Client: The target is the sulfur carrier protein ThiS from Vampirovibrio, and the binder is an antibody Fv.
Target sequence: MMQLLVNGEPHQVPEATSVQDLLNQLGYEPKAIAVAVDGDFVPKHQYATLALRPAQSVEVLSPMQGG
Starting heavy-chain and light-chain sequences: VH: QVQLVQSGAEVKKPGSSVKVSCKASGGDIYLAIASWVRQAPGQGLEWMGWILSVIGMLNYAQKFQGRVIITADESSNTAYMELNSLKSEDTAVYYCAKGRILGVRPESNLITQVIDIWGQGTMVTVSS VL: DIVLTQTPLSLPVSLGDQASISCRSSQSLVSSNGKNSLHWYLQKPGQSPKLLIYKVSNRYSGVPDRFSGSGSGTDFTLKISRVEAEDLGVYFCSQDSESQTPTFGAGTKLELK

Modelled complex:
């Protein structure tokens, strides 16, 4: 298990959890969101393959006003 | 490493418009906050606005509201800033810059960021 | 808009001196997460600004440890423990609070005596 920050709050996840795995664990719908890891947005095609590391900061953003 | 390369210097007459381009390499401008900041000769830095294309967000400084248009083109990996109705006091170096997200409030989409990568700047001179 | 006031505007030094630059904010910069969104940039002559310090005290990648930032609320300080020739230029503080337009201080020119 490792700890991440998700929108500023601690979360525990298995080692080598991908961005997609994290979104599934948190119950997010992938079409409605954008994800930044340590300040940089991740292309959606990388969600399944980008493994998160301990103590990384993940920001999940819902497009409320965008097209 | 992300790099930002801007279009060349321009000389403009009062009342005209300028459009400055900012081509990114080593990263996707569509996935970044692209900011525009200007610096008049011998003066400090003045934020003009930013765009975050991946979620369709724009933010303009009130001073430039109605005169500035910030856009980005994903296919060419290029951001643009257009400033209309130019005046002599618009003479400045115009920088494009990439922001790094520091935090997001998900309910309101309030974003804090810091500019970490700057373009080389584009001198725009407005004179009659 | 949040006004950032830098002092001094000009700071003459000899190489090897310690330097200290102040930034005062017209409003508290404490955000909802308890962190101040105050940053420091260096602009060397003829160059674009470069990020040095973000969120008060965090050194950006590649920034030497002779640079340090401190402060909270409205009063912030950038210190250089031993000035080197490559440190000369204009230092700007900036803020990016969640509900306000980003703003910059007027700059502090670090120059040789």
């Amino acid at each position: 298990m490792m700890q991440l920050l998700v929108n500023g709050e601690p979360h525990q996840v298995p080692e080598a959890t991908s961005v997609q795995d994290l979104l599934n664990q948190l119950g997010y719908e992938p079409k409605a969101i954008a994800v930044a890891v340590d300040g940089d947005f991740v292309p959606k095609h990388q969600y399944a393959t980008l493994a998160l590391r301990p103590a990384q900061s993940v920001e999940v953003l819902s497009p409320m006003q965008g097209g | 490493q992300v790099q930002l390369v801007q279009s060349g210097a321009e000389v403009k007459k009062p009342g005209s418009s300028v459009k400055v381009s900012c081509k990114a390499s080593g990263g996707d401008i569509y996935l970044a906050i692209a900011s525009w900041v200007r610096q008049a000769p011998g003066q400090g830095l003045e934020w003009m606005g930013w765009i975050l294309s991946v979620i369709g967000m724009l933010n303009y400084a009130q001073k430039f509201q109605g005169r500035v248009i910030i856009t980005a083109d994903e296919s060419s990996n290029t951001a643009y800033m257009e400033l209309n109705s130019l005046k002599s006091e618009d003479t400045a170096v115009y920088y494009c810059a990439k922001g790094r997200i520091l935090g997001v409030r998900p309910e309101s989409n309030l974003i804090t960021q810091v500019i970490d990568i700057w373009g080389q700047g584009t001198m725009v001179t407005v004179s009659s | 808009d949040i006004v950032l006031t830098q002092t001094p505007l000009s700071l003459p030094v000899s190489l090897g001196d310690q330097a200290s630059i102040s930034c005062r904010s017209s409003q508290s910069l404490v955000s909802s997460n308890g962190k101040n969104s105050l940053h420091w940039y260096l602009q060397k002559p003829g160059q674009s600004p470069k990020l040095l310090i973000y969120k008060v005290s965090n050194r950006y990648s590649g920034v030497p440890d002779r640079f340090s930032g401190s402060g909270s609320g409205t009063d912030f300080t950038l210190k250089i423990s031993r000035v080197e020739a490559e440190d000369l230029g204009v230092y700007f503080c900036s803020q990016d609070s969640e509900s306000q337009t980003p703003t910059f201080g007027a700059g502090t020119k670090l120059e040789l005596k």
All structures and outcomes here are computed; no measured affinity backs any statement about binding.

Client: Take heavy-chain Glu107Gly first, counting residues straight along each chain. Glu107 sits in the third heavy-chain loop, H3, and only grazes target Met64. Does the change favour binding or disfavour it?

Consultant: Neither, it seems; predicted binding stays about the same, and the starting design remains the baseline. Gly107 makes no steady contact. Elsewhere, heavy-chain Ile33 now rests against target Phe41 and heavy-chain Ile55 against target Ile33, while heavy-chain Val104 loses its packing on target Glu59. Probably the glutamate had little contact to lose.

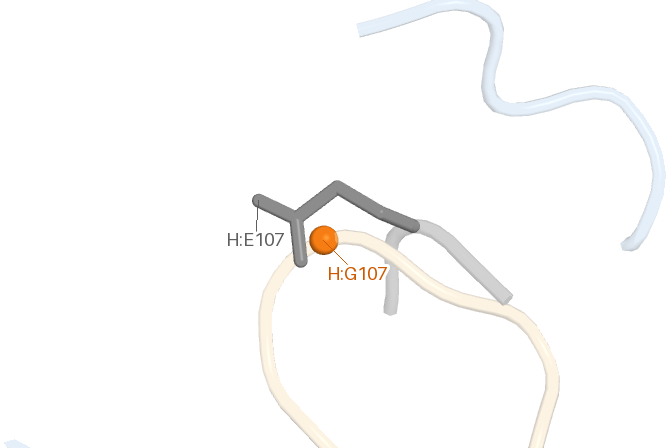
Heavy-chain Glu107Gly, old side chain gray and new one orange; target residues are blue in these close-ups, but none is near enough to be drawn here. In every panel, a dashed line is a polar contact in that particular model; the text goes by what most predictions agree on, which may be fewer bonds.

Client: The next candidate combines heavy-chain Leu31Glu, Arg100Gly, Leu102Pro and Pro106Gln. Leu31, in loop H1, lies against target Phe41 and Pro43. In H3, the Arg100 side chain hydrogen-bonds to the backbone of target Asp38, covers Gly39 and forms a salt bridge with Asp40; Leu102 brushes Glu59, and Pro106 rests on Asn7. How does this variant stack up against the baseline on binding?

Consultant: Behind it, by prediction, so the baseline is unchanged. The model gives no placement reliable enough to read new contacts from. Losing a greasy residue beside Phe41 and a positive charge beside Asp40 could plausibly hurt, but four changes arrive together and none can be singled out.

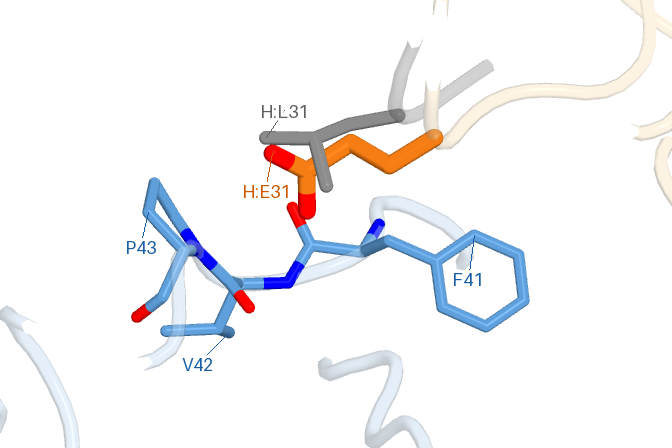
Heavy-chain Leu31Glu, laid onto the earlier design's pose, near target Phe41, Val42 and Pro43.

Client: Still on the starting design, consider heavy-chain Leu31Phe, Arg100Tyr, Gly103Ala and Pro106Gly together. Leu31, Arg100 and Pro106 have the contacts already described, and Gly103 just brushes target Glu59. Does this variant still hold onto the target as well as before?

Consultant: No, it is predicted to hold on less well, and the baseline stays. Phe31 only skims Phe41, Val42 and Lys44. Tyr100 keeps the hydrogen bond to the Asp38 backbone and lies against Asp38 and Gly39, but the salt bridge with Asp40 is gone, as expected for an uncharged side chain. Ala103 still brushes Glu59, and Gly106 touches nothing steadily. The combination doesn't show which change costs most.

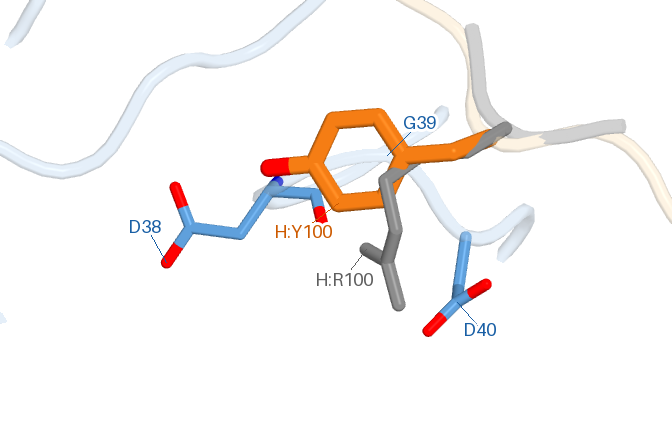
Heavy-chain Arg100Tyr near target Asp38, Gly39 and Asp40.

Client: What about the light-chain, with Asp96Phe in its third loop, L3? Asp96 has no steady target contact. Is binding gained or reduced?

Consultant: Neither; predicted binding is essentially unchanged, and the baseline stays. Phe96 finds no steady contact either, so swapping a charge for an aromatic ring here probably happens too far from the target to matter.

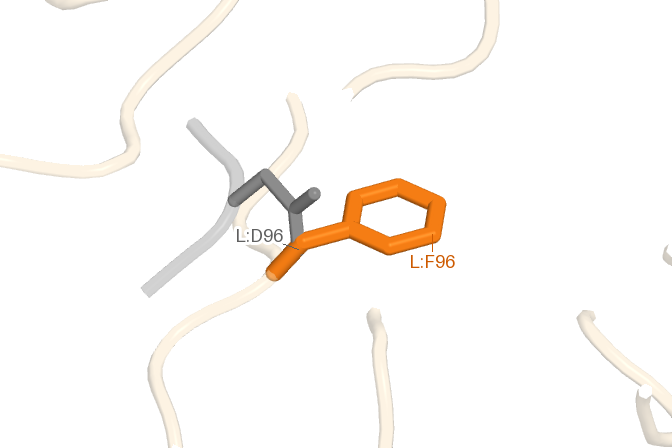
Light-chain Asp96Phe, with no target residue near enough to be drawn.

Client: Back to H3, with heavy-chain Ile101Val alone. Ile101 pairs backbone to backbone with target Gly39 and lies against Gly39, Phe41 and Glu59. Does the variant hold on to the target more tightly?

Consultant: Seemingly yes; it is predicted to bind better, and it becomes the new baseline. Val101 keeps all those contacts and adds target Ala36. Nearby, heavy-chain Ile55 reaches target Ile33, Met57 reaches Leu61 and Asn109 reaches Pro63. Valine is smaller but still greasy, which may let the surrounding surfaces settle closer.

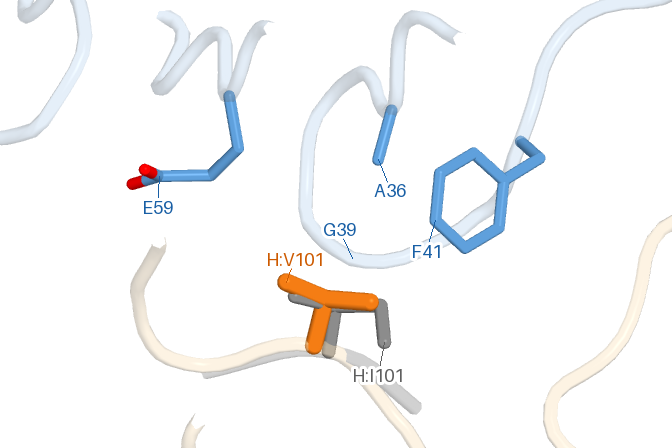
Heavy-chain Ile101Val near target Ala36, Gly39, Phe41 and Glu59.

Client: On that Val101 baseline, try heavy-chain Leu31Pro alone. Leu31 still lies against target Phe41 and Pro43. Does the change favour binding or disfavour it?

Consultant: It disfavours predicted binding, and the Val101 design stays the baseline. Pro31 merely skims Phe41 and loses Pro43. Proline is also nonpolar, so greasiness alone isn't enough; the likelier problem is its small, rigid ring, which covers less of the target than leucine does.

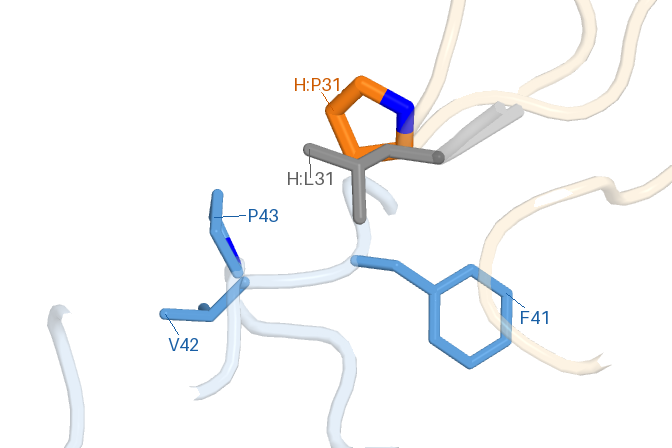
Heavy-chain Leu31Pro near target Phe41, Val42 and Pro43.

Client: Now heavy-chain Leu102Pro by itself. Leu102 only brushes target Glu59. How does the variant stack up against the baseline on binding?

Consultant: Far behind it, by prediction, so nothing is carried forward. Pro102 brushes Glu59 much as leucine did, but its neighbour Val101 loses its packing on Ala36 and Gly39, and Met57 comes away from Leu61. Proline restricts the backbone, so it probably disturbs the loop that positions Val101.

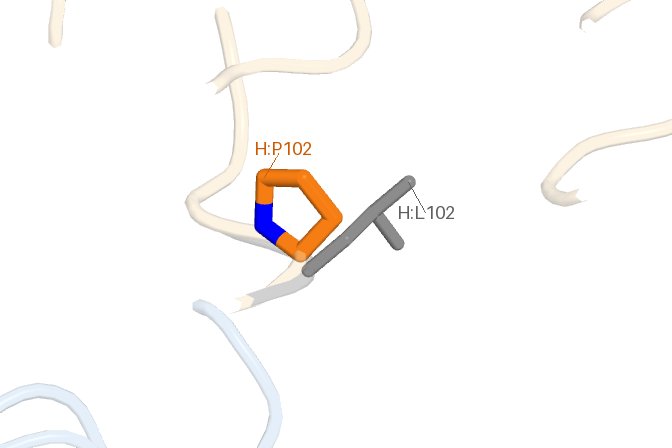
Heavy-chain Leu102Pro, with no target residue near enough to be drawn.

Client: The next candidate has heavy-chain Ala32Leu, Ile55Leu, Arg100Lys and Glu107Gly. In the Val101 baseline, Ala32 in H1 has no steady contact. Ile55, in H2, covers target Ala32, Ile33, Ala34, Leu61, Ser62 and Pro63. Arg100 now just grazes Asp38 and Gly39, and Glu107 grazes Gln65, Gly66 and Gly67. Does this variant still hold onto the target as well as before?

Consultant: Yes, and even better, by prediction; all four changes are carried into the new baseline. Lys100 hydrogen-bonds to the Asp38 backbone, covers Gly39 and forms a salt bridge with Asp40. Leu55 keeps its greasy patch apart from Ser62, Leu32 skims Phe41, and Gly107 grazes only Gln65. There are costs: Met57 and Asn109 lose Leu61, and heavy-chain Asp116 now sits near Asp40, like charge beside like. The lysine's new contacts are a plausible source of the gain, but the four changes aren't separated.

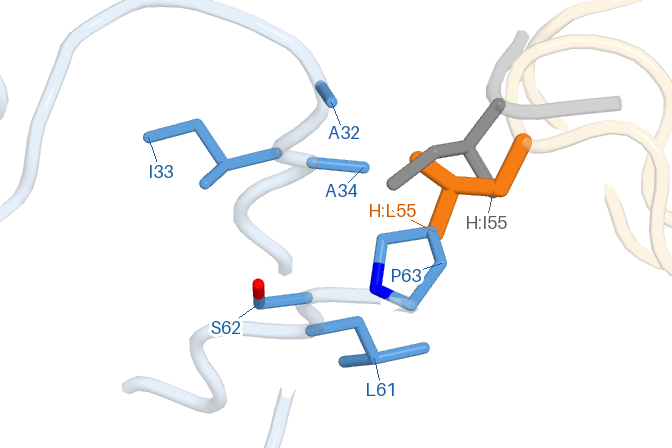
Heavy-chain Ile55Leu near target Ala32, Ile33, Ala34, Leu61, Ser62 and Pro63.

Client: On this newer baseline, consider heavy-chain Leu31Phe, Leu52Phe, Val101Ile and Ile111Val. Leu31 touches Phe41 and Pro43, Leu52 in H2 rests on Phe41, Val101 has its Gly39 backbone pairing and its packing on Ala36, Gly39, Phe41 and Glu59, and Ile111 in H3 covers Leu61. Is binding gained or reduced?

Consultant: Reduced, and by a large margin in the predictions; the baseline stays. Yet the contacts look healthy. Phe31 trades Phe41 for Lys44 while keeping Pro43, Phe52 adds Ala34 and Leu61, and Ile101 and Val111 keep what their predecessors had. The contacts don't explain the drop, and the culprit can't be isolated.

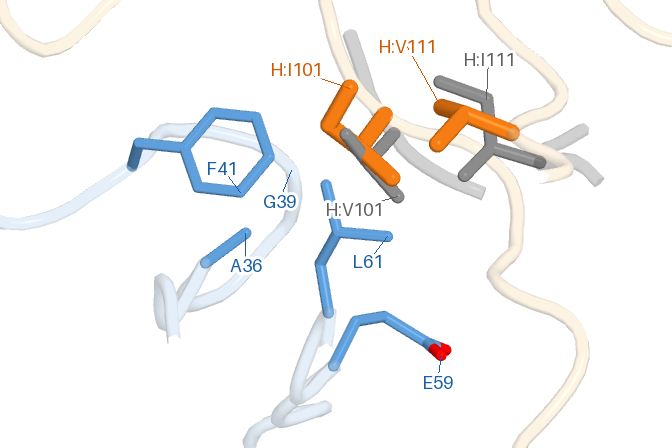
Heavy-chain Val101Ile and Ile111Val near target Ala36, Gly39, Phe41, Glu59 and Leu61.

Client: Then heavy-chain Leu31Phe, Leu102Phe, Gly107Asp and Asn109Ser. Leu31 covers target Phe41 and Pro43, Leu102 brushes Glu59, and Gly107 grazes Gln65. The Asn109 side chain hydrogen-bonds to the Pro63 backbone and also lies against Pro63. Does this variant hold on to the target more tightly?

Consultant: Seemingly not; its predicted grip loosens badly, and the baseline stays. Phe31 again swaps Phe41 for Lys44, Phe102 still brushes Glu59, and Asp107 grazes Ser62. Ser109 makes no steady contact, perhaps because its side chain is shorter than asparagine's, and Val101 loses Ala36. How much each change contributes is unknown.

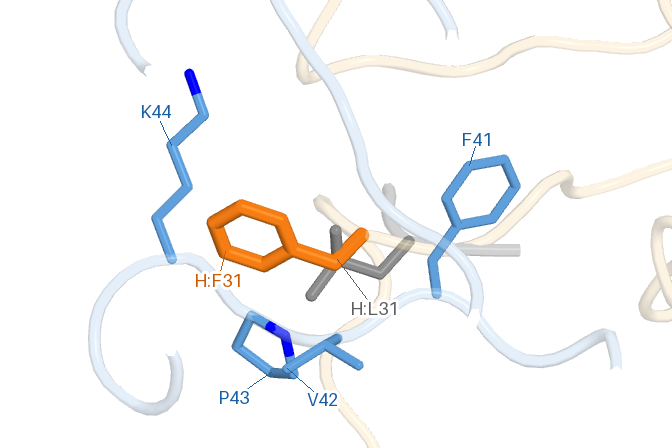
Heavy-chain Leu31Phe near target Phe41, Val42, Pro43 and Lys44.

Client: Next, heavy-chain Leu31Phe, Lys100Arg, Val104Asp and Asp116Glu. Leu31 covers Phe41 and Pro43. Lys100 holds the Asp38 backbone, Gly39 and Asp40. In H3, the Val104 backbone hydrogen-bonds to target Glu59 while its side chain covers Leu61, and Asp116 sits near Asp40. Does the combination favour binding or disfavour it?

Consultant: It strongly disfavours predicted binding, and the baseline stays. The whole predicted pose shifts. Phe31 keeps only Pro43, Arg100 keeps only Gly39, and Asn109 leaves Pro63. Asp104 merely brushes Glu59, where two negative charges would be expected to repel. Glu116 still crowds Asp40 with like charge. Blame can't be divided among the four.

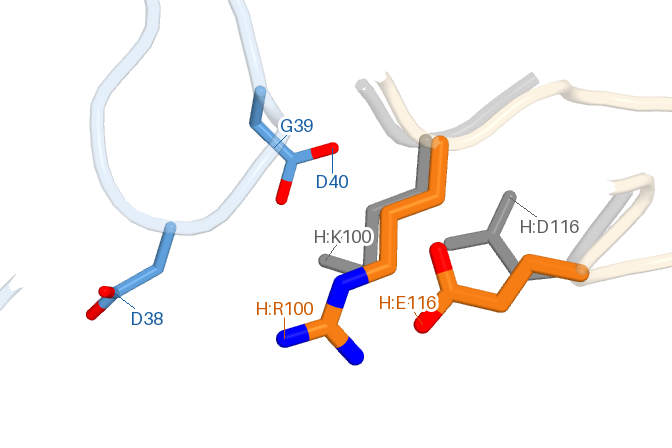
Heavy-chain Lys100Arg and Asp116Glu near target Asp38, Gly39 and Asp40.

Client: Now heavy-chain Val54Met, Lys98Arg, Val104Ser and Ser108Tyr. Val54 in H2 brushes target Ala34, Lys98 in H3 forms a salt bridge with Asp40, Val104 bonds to Glu59 and covers Leu61, and Ser108 touches nothing steadily. How does this variant stack up against the baseline on binding?

Consultant: Far behind it, by prediction; the baseline stays. Locally, little looks wrong: Met54 covers Ala34 and Phe41, Arg98 keeps its salt bridge, Ser104 keeps Leu61 and gains a second hydrogen bond to Glu59, and Tyr108 grazes Met64. Asp116 even moves clear of Asp40. However, Leu31 loses Phe41 and Leu55 loses target Ile33. Those losses fit the direction, but hardly account for its size.

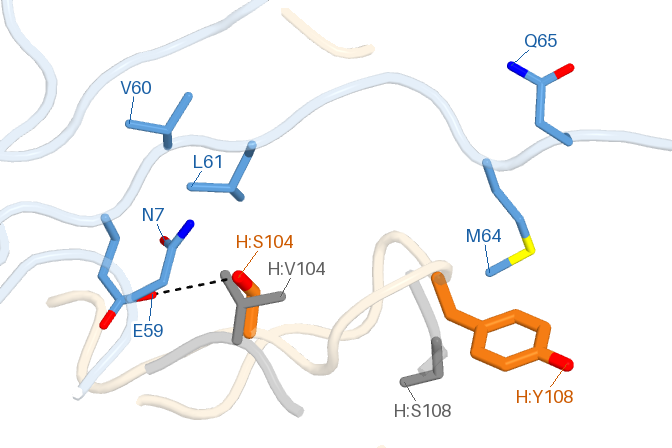
Heavy-chain Val104Ser and Ser108Tyr near target Asn7, Glu59, Val60, Leu61, Met64 and Gln65.

Client: Heavy-chain Ile33Trp, alone, is next. Ile33 sits in H1 and rests on target Phe41. Does the variant still hold onto the target as well as before?

Consultant: No, it is predicted to hold on less well, and the baseline stays. Trp33 has no steady contact. Val54 picks up Ala34 and Phe41, and Leu55 gains Ser62 but loses target Ile33; Asn109 also loses Pro63. Tryptophan is probably too bulky for the space isoleucine fills.

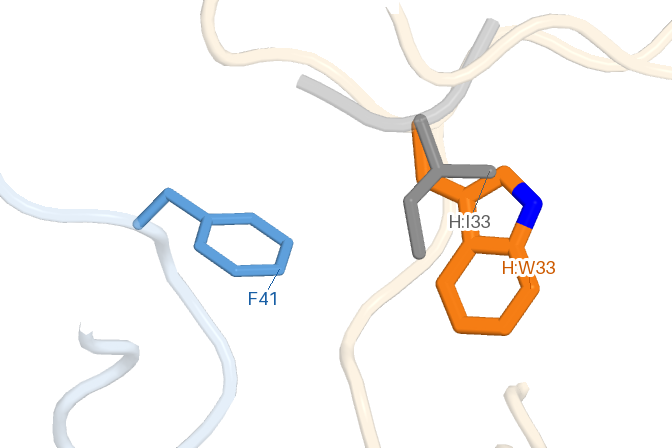
Heavy-chain Ile33Trp near target Phe41.

Client: Consider heavy-chain Ile33Lys, Leu55Tyr, Gly103Ala and Ser108Thr together. Ile33 rests on Phe41, Leu55 covers target Ala32, Ile33, Ala34, Leu61 and Pro63, Gly103 brushes Glu59, and Ser108 has no steady contact. Is binding gained or reduced?

Consultant: Reduced, with a large predicted drop, so the baseline stays. No placement is dependable enough to describe new contacts. Putting a charged lysine where a greasy residue met Phe41 is a reasonable suspect, but only a suspect among four changes.

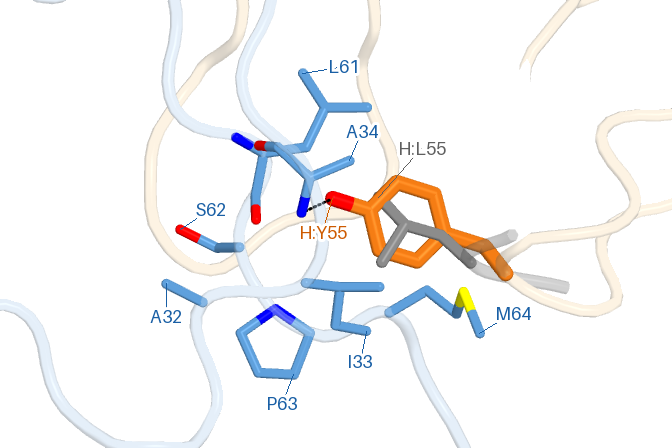
Heavy-chain Leu55Tyr near target Ala32, Ile33, Ala34, Leu61, Ser62, Pro63 and Met64.

Client: And heavy-chain Ser108Thr on its own, starting from a serine without steady contact? Does that variant hold on to the target more tightly?

Consultant: Seemingly not; its predicted grip stays similar, and the baseline is kept. Thr108 only grazes Met64, so the added methyl group probably has little to work with.

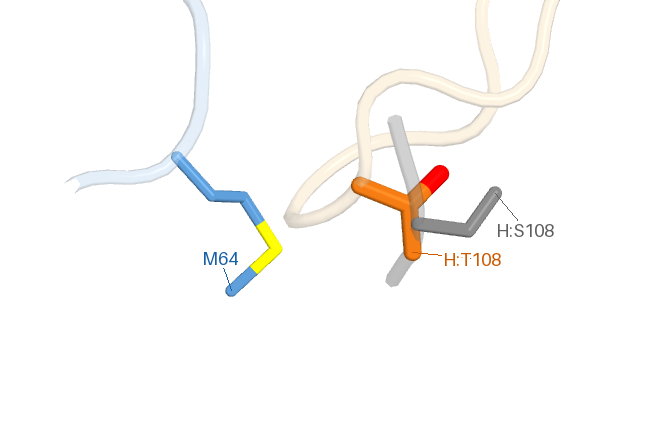
Heavy-chain Ser108Thr near target Met64.

Client: Which design stands as the overall best?

Consultant: The one carrying heavy-chain Ala32Leu, Ile55Leu, Arg100Lys, Ile101Val and Glu107Gly. It is predicted to bind far better than the start, though its modelled interface earns only moderate confidence.
Final heavy-chain and light-chain sequences: VH: QVQLVQSGAEVKKPGSSVKVSCKASGGDIYLLIASWVRQAPGQGLEWMGWILSVLGMLNYAQKFQGRVIITADESSNTAYMELNSLKSEDTAVYYCAKGKVLGVRPGSNLITQVIDIWGQGTMVTVSS VL: DIVLTQTPLSLPVSLGDQASISCRSSQSLVSSNGKNSLHWYLQKPGQSPKLLIYKVSNRYSGVPDRFSGSGSGTDFTLKISRVEAEDLGVYFCSQDSESQTPTFGAGTKLELK

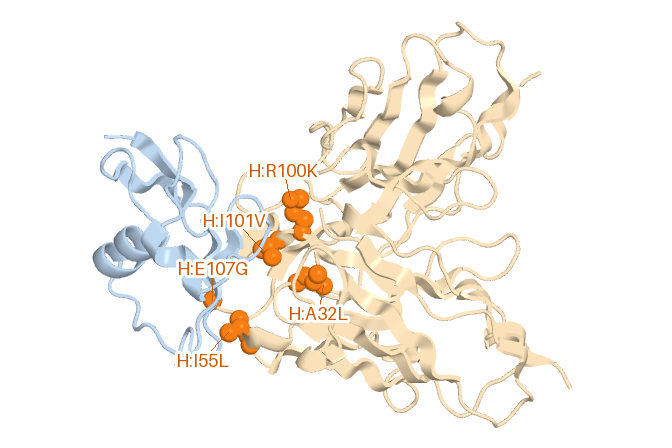
The whole final complex, target pale blue and binder pale orange, with side chains that differ from the start as orange spheres.

Client: So what does this target want from a binder?

Consultant: The predictions favor a greasy heavy-chain surface flanked by positive charge. Leu31, Ile33 and Leu52 meet target Phe41, with Leu31 also on Pro43. Every replacement tried at 31 falls behind, though only proline was tested alone. At 33, tryptophan alone does worse, so a medium-sized greasy side chain looks safer. Leu55 suits the patch from Ala32 to Ala34 with Leu61 and Pro63, while Ile111 adds cover on Leu61.

Lys98 and Lys100 answer the acidic Asp40, and Lys100 also holds the Asp38 backbone. Lysine at 100 arrived in a winning group, so its own share is unproven. Val101 has the clearest support: the change from isoleucine helps alone. Val104 bonds to Glu59 through its backbone and covers Leu61, and Asn109 reaches Pro63; replacements at both appear only in losing groups.

As for what to avoid, proline at 102 is costly even alone, despite that residue's slight contact. Extra negative charge near Asp40 or Glu59 is a sensible worry, and Asp116 remains an unresolved one. Positions 107 and 108 on the heavy-chain and 96 on the light-chain each tolerate a single change with little predicted effect, so they offer less leverage than the core contacts.